Side-chain swaps in a minibinder against a DUF4178 domain-containing protein

The starting design was a 92-residue minibinder directed at a DUF4178 domain-containing protein from unclassified Planctomycetota, possibly a single domain of it. All structures and effects on binding below were computed, not measured, and are best read as plausible estimates.

Target sequence: MWWQWGLYGFGGLLFVLIVAGWRPVRSVLREIRTERARELFHLQRERLELKFYELARKSGKPRGLRWIDADWEDSVKYVRERRSGDMVALVGITVRFEAVPGEGMEDNPNVSNPRDATAVFNYHRGRWITEGRALFNMSPDTAIDRYHDDYEPVPAPEPNR

Starting design: ESTADVEITKKDDDGTITIEIKYPDGTTDTYILNIGGAYASLKAKGNYNPDSDSYMINIKATNKDGKTRRFLIMVDDKEVFEKLVEELKKLQ

Folding the sequences together gives this model.
């Protein structure tokens, strides 16, 4: 009878150790997936910038303005959208505009001022995509703070590189 | 005489690359790329989108401090685009 209690105790301990060991494995796999997404964004960066720019300027926003050029920050801030768990890349952008003739902005002295924004990119089903969404008057850090209920920051990669 | 003229000027001391495009009608377009320090290297890639009939140039410039700036310029004229890409490649 005493050996049966020893078996149950040993089996219970093994179960606990397996369950506990499974958590670090899942954490490592999640980290690998995160790093893969970061590397993919870097490889596709220029294509994503082009796609973002085309979609953003076709959106008609800001009203009465035409996009002339864009200055992109090299650094990227990554967050995870809390509802979906999807990664989001936030990139600082400074855009120059000119007034579209006949749309009411010709007399606005602020048209020539560059405008800061955050460009938003989403990681969906193994792919980075963009809908051309710009968060105007926000840096990526400001956007993370403003939308902290919607975004969870993704930690920077290890500094061993 | 009916072609645009593209001129690129580097000012190594202030870290500015100026692109001037002079059209035959006498108008000019000017792009000022501030790379935040003395020029070290540049990579440029031209892209054509047939859906929008637009020409865009990605420019990645690095200063001597190792800081990188990325620029995106759109041009409407194919001949201007080709000259601009050619002139930018001379800086690579």
């Amino acid at each position: 009878m005493w050996w049966q209690w020893g078996l149950y105790g040993f089996g219970g301990l093994l179960f606990v150790l397996i369950v506990a060991g499974w958590r670090p494995v899942r954490s490592v796999l999640r980290e690998i997936r995160t790093e893969r997404a970061r590397e993919l964004f870097h490889l596709q960066r220029e294509r994503l910038e082009l796609k973002f720019y085309e979609l953003a300027r076709k959106s008609g926003k800001p009203r009465g303005l035409r996009w002339i050029d864009a200055d992109w920050e090299d650094s990227v801030k990554y967050v995870r959208e809390r509802r979906s768990g999807d990664m989001v890349a936030l990139v600082g952008i400074t855009v120059r505009f000119e007034a579209v003739p006949g749309e009411g902005m010709e007399d606005n002295p602020n048209v020539s001022n560059p405008r800061d924004a955050t460009a938003v990119f989403n990681y969906h089903r193994g792919r980075w995509i963009t809908e051309g969404r710009a968060l105007f008057n926000m840096s990526p850090d400001t956007a993370i703070d403003r939308y902290h209920d919607d975004y969870e920051p993704v930690p920077a990669p290890e500094p061993n590189r | 005489e009916s072609t645009a003229d593209v001129e690129i000027t580097k000012k190594d001391d202030d870290g500015t690359i100026t692109i001037e495009i002079k059209y035959p009608d006498g108008t000019t377009d000017t792009y000022i790329l501030n790379i935040g320090g003395a020029y070290a290297s540049l990579k440029a890639k031209g892209n054509y989108n047939p859906d929008s009939d637009s020409y865009m140039i990605n420019i990645k410039a690095t200063n001597k401090d190792g800081k990188t700036r990325r620029f995106l310029i759109m041009v409407d004229d194919k001949e201007v685009f080709e000259k601009l890409v050619e002139e930018l490649k001379k800086l690579q």

The binder laid its sixth strand alongside a target strand, with R70 and L72 making backbone hydrogen bonds to the target's W72 and A70. Its fourth and fifth strands covered a helical surface that included target residues E46, E49, L50, Y53 and E54. Salt bridges joined binder R69 to target D71, and binder R70 to target E46 and D74. Each round altered the current lead, the best design up to that point, and was judged against it.

1. S52N+M74F scored far below the starting design. The binder's M74, on strand 6, had rested against target Y53 and R57, while its loop residue S52 only grazed target E54, R57 and K58. The variant could not be placed reliably on the target. A rigid ring may have fitted poorly where flexible methionine had lain, but the two swaps were not tested separately.

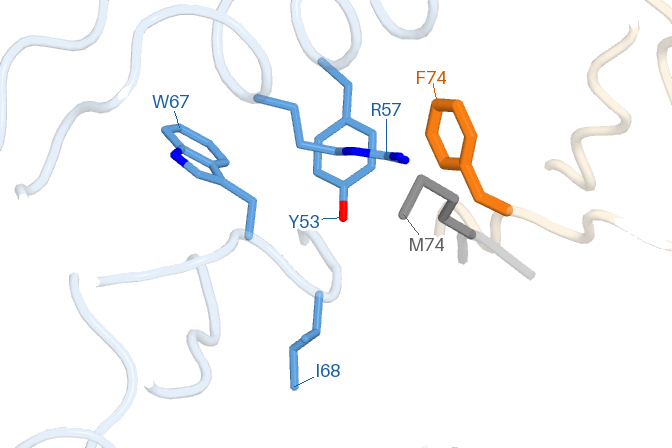
M74F beside target Y53, R57, W67 and I68, with the old side chain in gray, the new one in orange and target residues in blue. Only one of the repeated predictions is pictured each time, with dashes for its possible hydrogen bonds; the discussion ignores those that don't recur across predictions.

2. With R70K+L72F, computed binding went down sharply, and no dependable bound arrangement emerged. Besides forming salt bridges, binder R70 had lain against target R45 and W72, and binder L72 against target L50 and Y53. Lysine keeps the charge but lacks arginine's flat guanidinium group, and phenylalanine needs more room than leucine. Either change could have unsettled the paired strands.

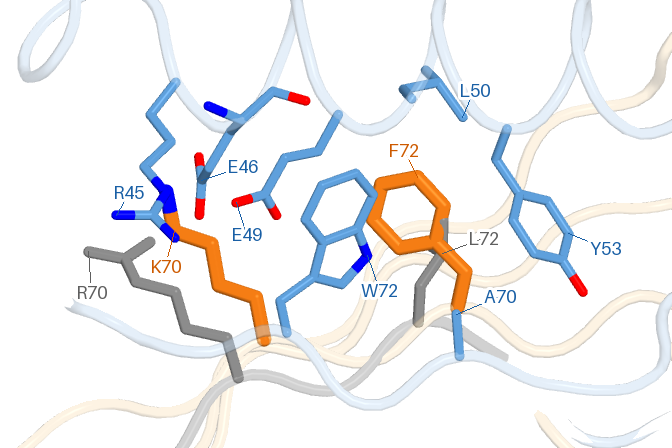
R70K+L72F among target R45, E46, L50, Y53 and W72.

3. R70I+L72I was predicted to impair binding severely, leaving the binder's position uncertain. Isoleucine at binder position 70 could not form the salt bridges to target E46 and D74, whereas at 72 it kept leucine's size and hydrophobicity. Losing the arginine therefore seemed the likelier cause, though this round could not establish it.

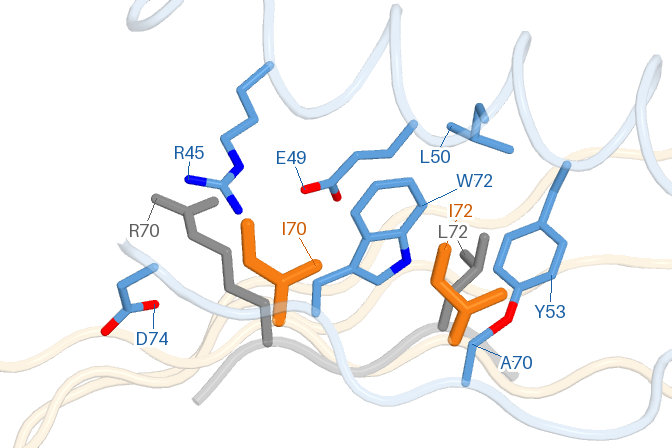
R70I+L72I with target R45, L50, Y53, W72 and D74.

4. N47A underperformed in silico by a wide margin. The binder's N47, on strand 4, had leaned on L50 of the target helix, and the alanine variant had no convincing docked structure. A methyl group may have been too small to cover the leucine, although that modest contact hardly explains so large a loss.

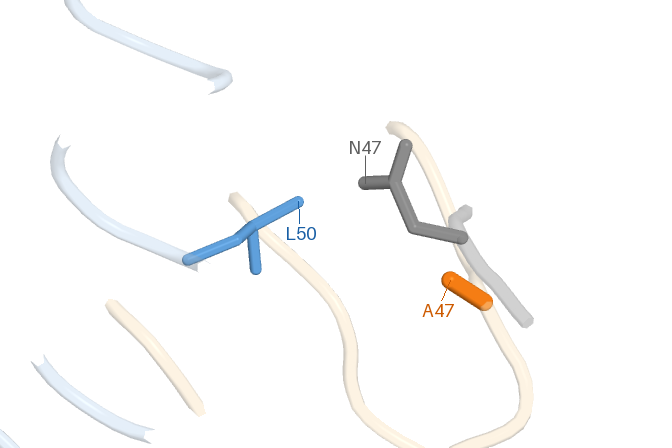
N47A next to target L50.

5. The R69K variant was expected to be a much weaker binder, and its placement was unresolved. Binder R69 had formed a salt bridge with D71 on the target strand. Since lysine is also positive, charge alone was apparently insufficient in this design, and arginine's reach or hydrogen-bonding geometry may have mattered.

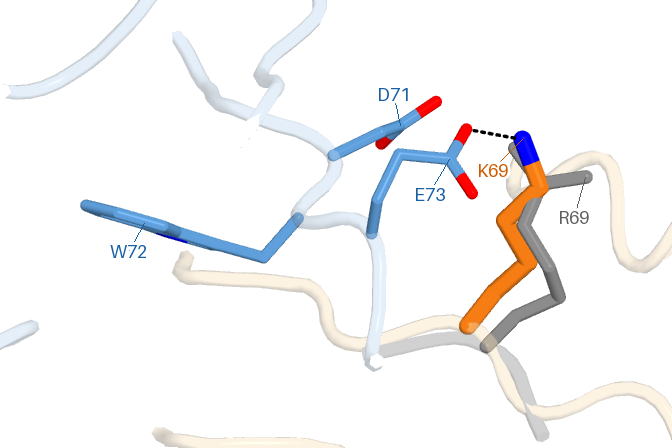
R69K near target D71, W72 and E73.

6. N58T scored below the current lead. On strand 5, the binder's N58 had touched target E46 and L50 and hydrogen-bonded to target E49. Threonine kept only the L50 contact, and binder R70 lost its salt bridge to target E46. The short, branched side chain probably could not reach the helix glutamates as the amide had.

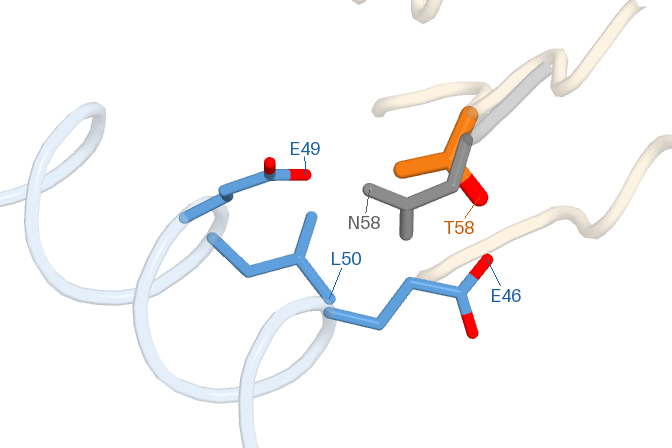
N58T facing target E46, E49 and L50.

7. Computed binding fell steeply with Y31F+F71V. The binder's Y31 and F71 had rested on target D69 and D71, respectively. One swap removed a hydroxyl near an acidic surface, and the other replaced a broad ring with a small aliphatic group. No trustworthy complex was obtained, and neither swap could be singled out.

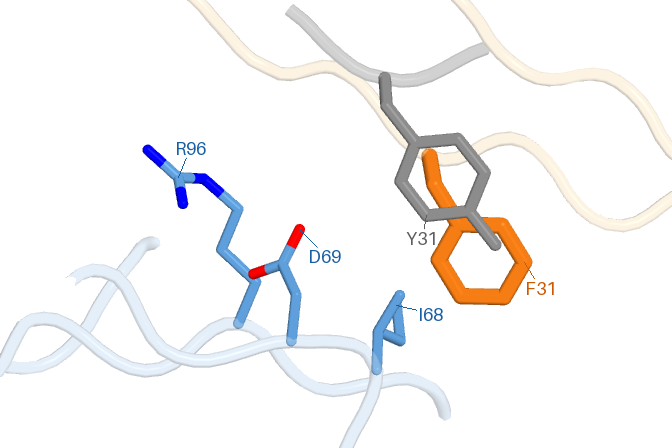
Y31F alongside target I68, D69 and R96.

8. N58D+R69N scored far below the current lead, which was still the starting design, and gave no reliable binding mode. Aspartate put a negative charge where the binder's amide had met target E46 and E49, while asparagine removed the charge that had paired with target D71. Both plausibly worsened the match to this acidic face.

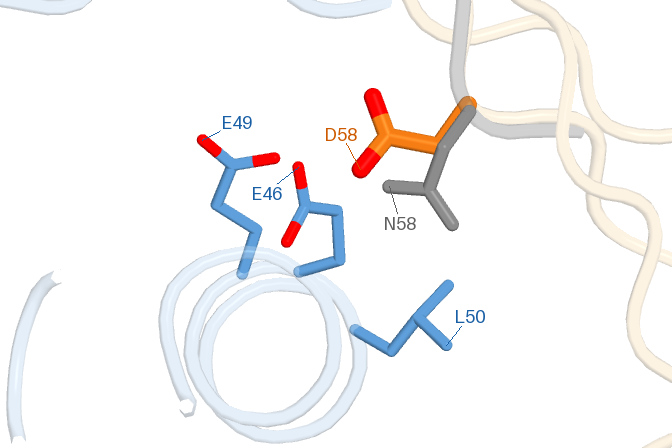
N58D, laid onto the earlier design's pose, with target E46, E49 and L50.

9. N58Q+M74Q was predicted to improve binding, and the variant became the current lead. Binder Q58 kept the asparagine's contacts with target E46, E49 and L50 and added a hydrogen bond to the backbone of E46. Binder R70 also gained a salt bridge to target E49. The binder's Q74 only brushed target Y53, R57, W67 and I68, having given up methionine's closer packing. The contacts suggested a benefit from the longer amide at 58, but neither swap was tried alone.

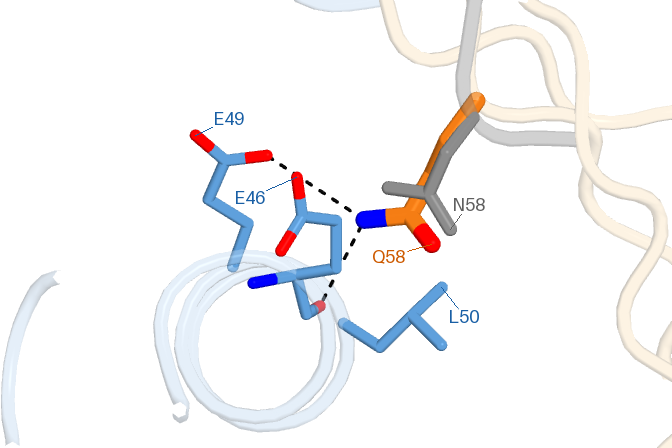
N58Q facing target E46, E49 and L50.

10. D29R outperformed the current lead in silico and was carried forward with N58Q+M74Q. The binder's D29, on strand 3, had made no lasting contact, whereas arginine formed a salt bridge with target E98, despite lying near the positive target R66. Binder Q74 gained a backbone hydrogen bond with target I68, and binder Y31 and M56 settled against target D69 and R57. In exchange, binder Q58 lost its packing with target L50, and binder R70 its bridge to target E49. The new charge pair may have anchored this end of the interface and helped the strand pairing extend.

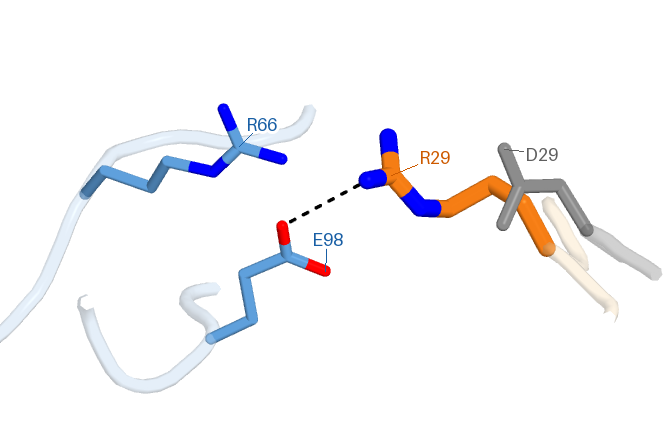
D29R with target R66 and E98.

11. N47H left computed binding about the same and was not kept. Histidine lay against target L50 as asparagine had, while binder M56 lost contact with target R57. Taken with the alanine result, this suggested that the position needed some bulk but could accept another polar side chain.

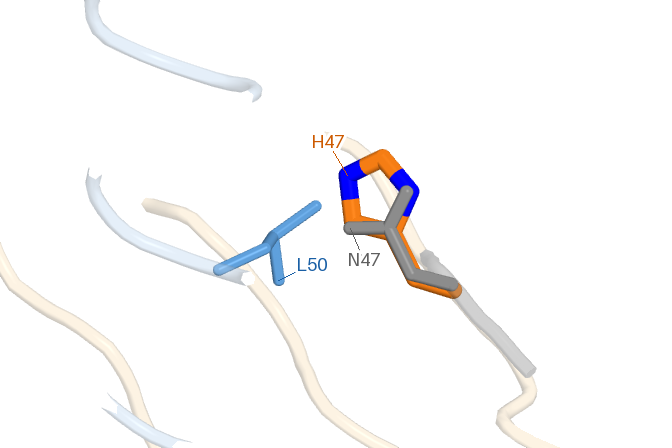
N47H next to target L50.

12. N47Q+R70E was expected to give a far weaker binder, and no credible complex was found. Glutamate reversed the charge of the binder arginine that had bridged target E46 and D74, presumably turning attraction into repulsion. That reading agreed with the earlier losses involving R70, although glutamine beside target L50 may have contributed.

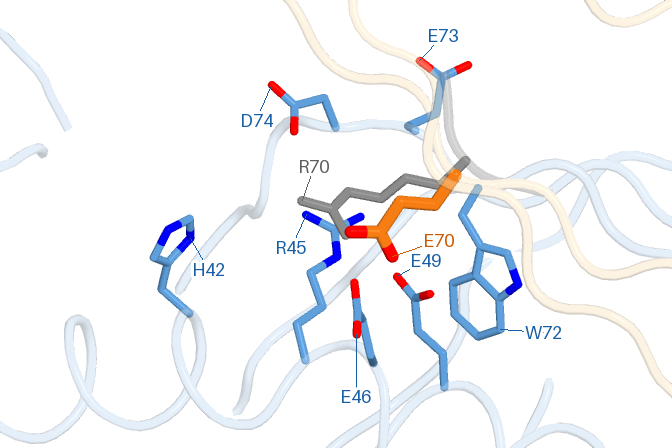
R70E among target R45, E46, E49, W72 and D74.

13. F71K+L72I scored about level with the current lead, which stayed in place. Where binder F71 had rested on target D71, lysine made salt bridges to target D69 and D71, but binder R69 lost its own bridge to D71. Binder I72 kept the backbone bond to target A70 and the contact with Y53, exchanging target L50 for E49 and W72. Along the helix, binder Q58 and Q74 gained packing against target L50 and R57, while binder M56 left R57 and Q74 lost a hydrogen bond to target Y53. Gains and losses appeared to cancel.

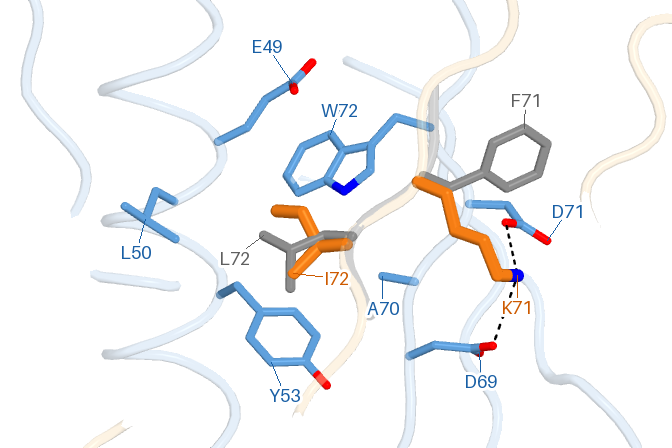
F71K+L72I with target E49, L50, Y53, D69, D71 and W72.

14. T27K+L72I made no appreciable difference to predicted binding and was set aside. Neither threonine nor lysine at binder position 27 touched the target consistently. Binder I72 again shifted from target L50 toward E49 and W72, preserving its hold on Y53 and A70. Isoleucine thus seemed tolerable here, which pointed further to R70I as the trouble in round 3, albeit in a different background.

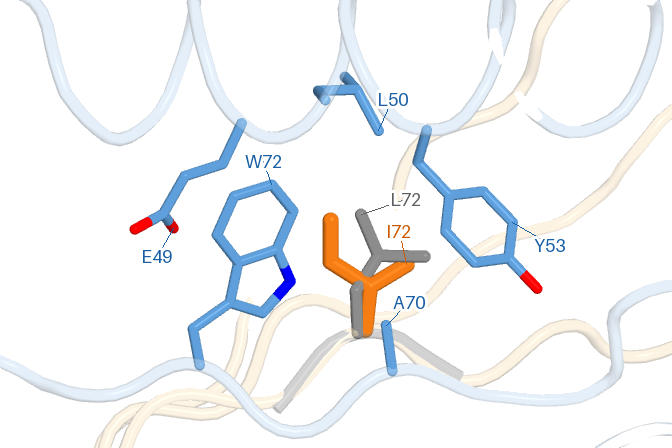
L72I among target E49, L50, Y53, A70 and W72.

15. N47L+D76E greatly underperformed the current lead in silico. Binder L47 still touched target L50. In a binder loop, D76 had formed a salt bridge with target R66, and glutamate lost it while remaining near the negative target E98. Binder M56 also parted from target R57, although binder R70 gained a bridge to target E49 and binder R29 moved clear of target R66. Repulsion without a compensating bridge at 76 was a plausible cause, but a cost from leucine could not be excluded.

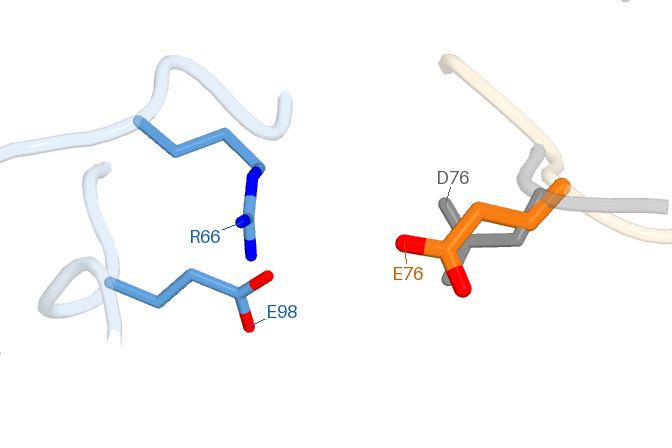
D76E with target R66 and E98.

The best design was the one from round 10, carrying D29R+N58Q+M74Q. It scored far above the starting design, and its interface was predicted with confidence.

Final design: ESTADVEITKKDDDGTITIEIKYPDGTTRTYILNIGGAYASLKAKGNYNPDSDSYMIQIKATNKDGKTRRFLIQVDDKEVFEKLVEELKKLQ

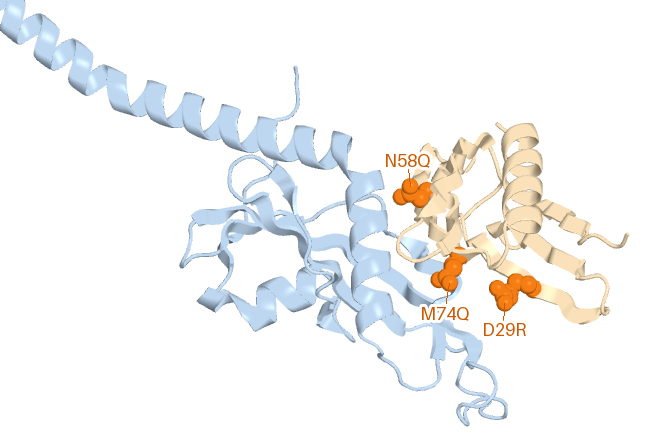
The whole final complex, with the target in pale blue, the binder in pale orange and the side chains changed by D29R+N58Q+M74Q as orange spheres.

The predictions favored a binder that paired its backbone at positions 70, 72 and 74 with target W72, A70 and I68, and met the surrounding acids with arginines: R70 for target E46 and D74, R69 for target D71, and R29 for target E98. Against target L50 and Y53, they favored binder M56 and an aliphatic residue at 72, either leucine or isoleucine. Polar binder residues bordered that patch, with asparagine or histidine at 47, glutamines at 58 and 74 (favored as a pair), and N49, S52 and S54 hydrogen-bonding to target E54. Binder Y31 and D76 were best left facing target D69 and R66.

The changes to avoid in the binder were alanine at 47, threonine at 58 and lysine at 69. On the less direct evidence of paired swaps, the predictions also disfavored replacing R70, placing an acid at 58, lengthening the acid at 76, shrinking 71 to valine, and introducing phenylalanine at 72 or 74.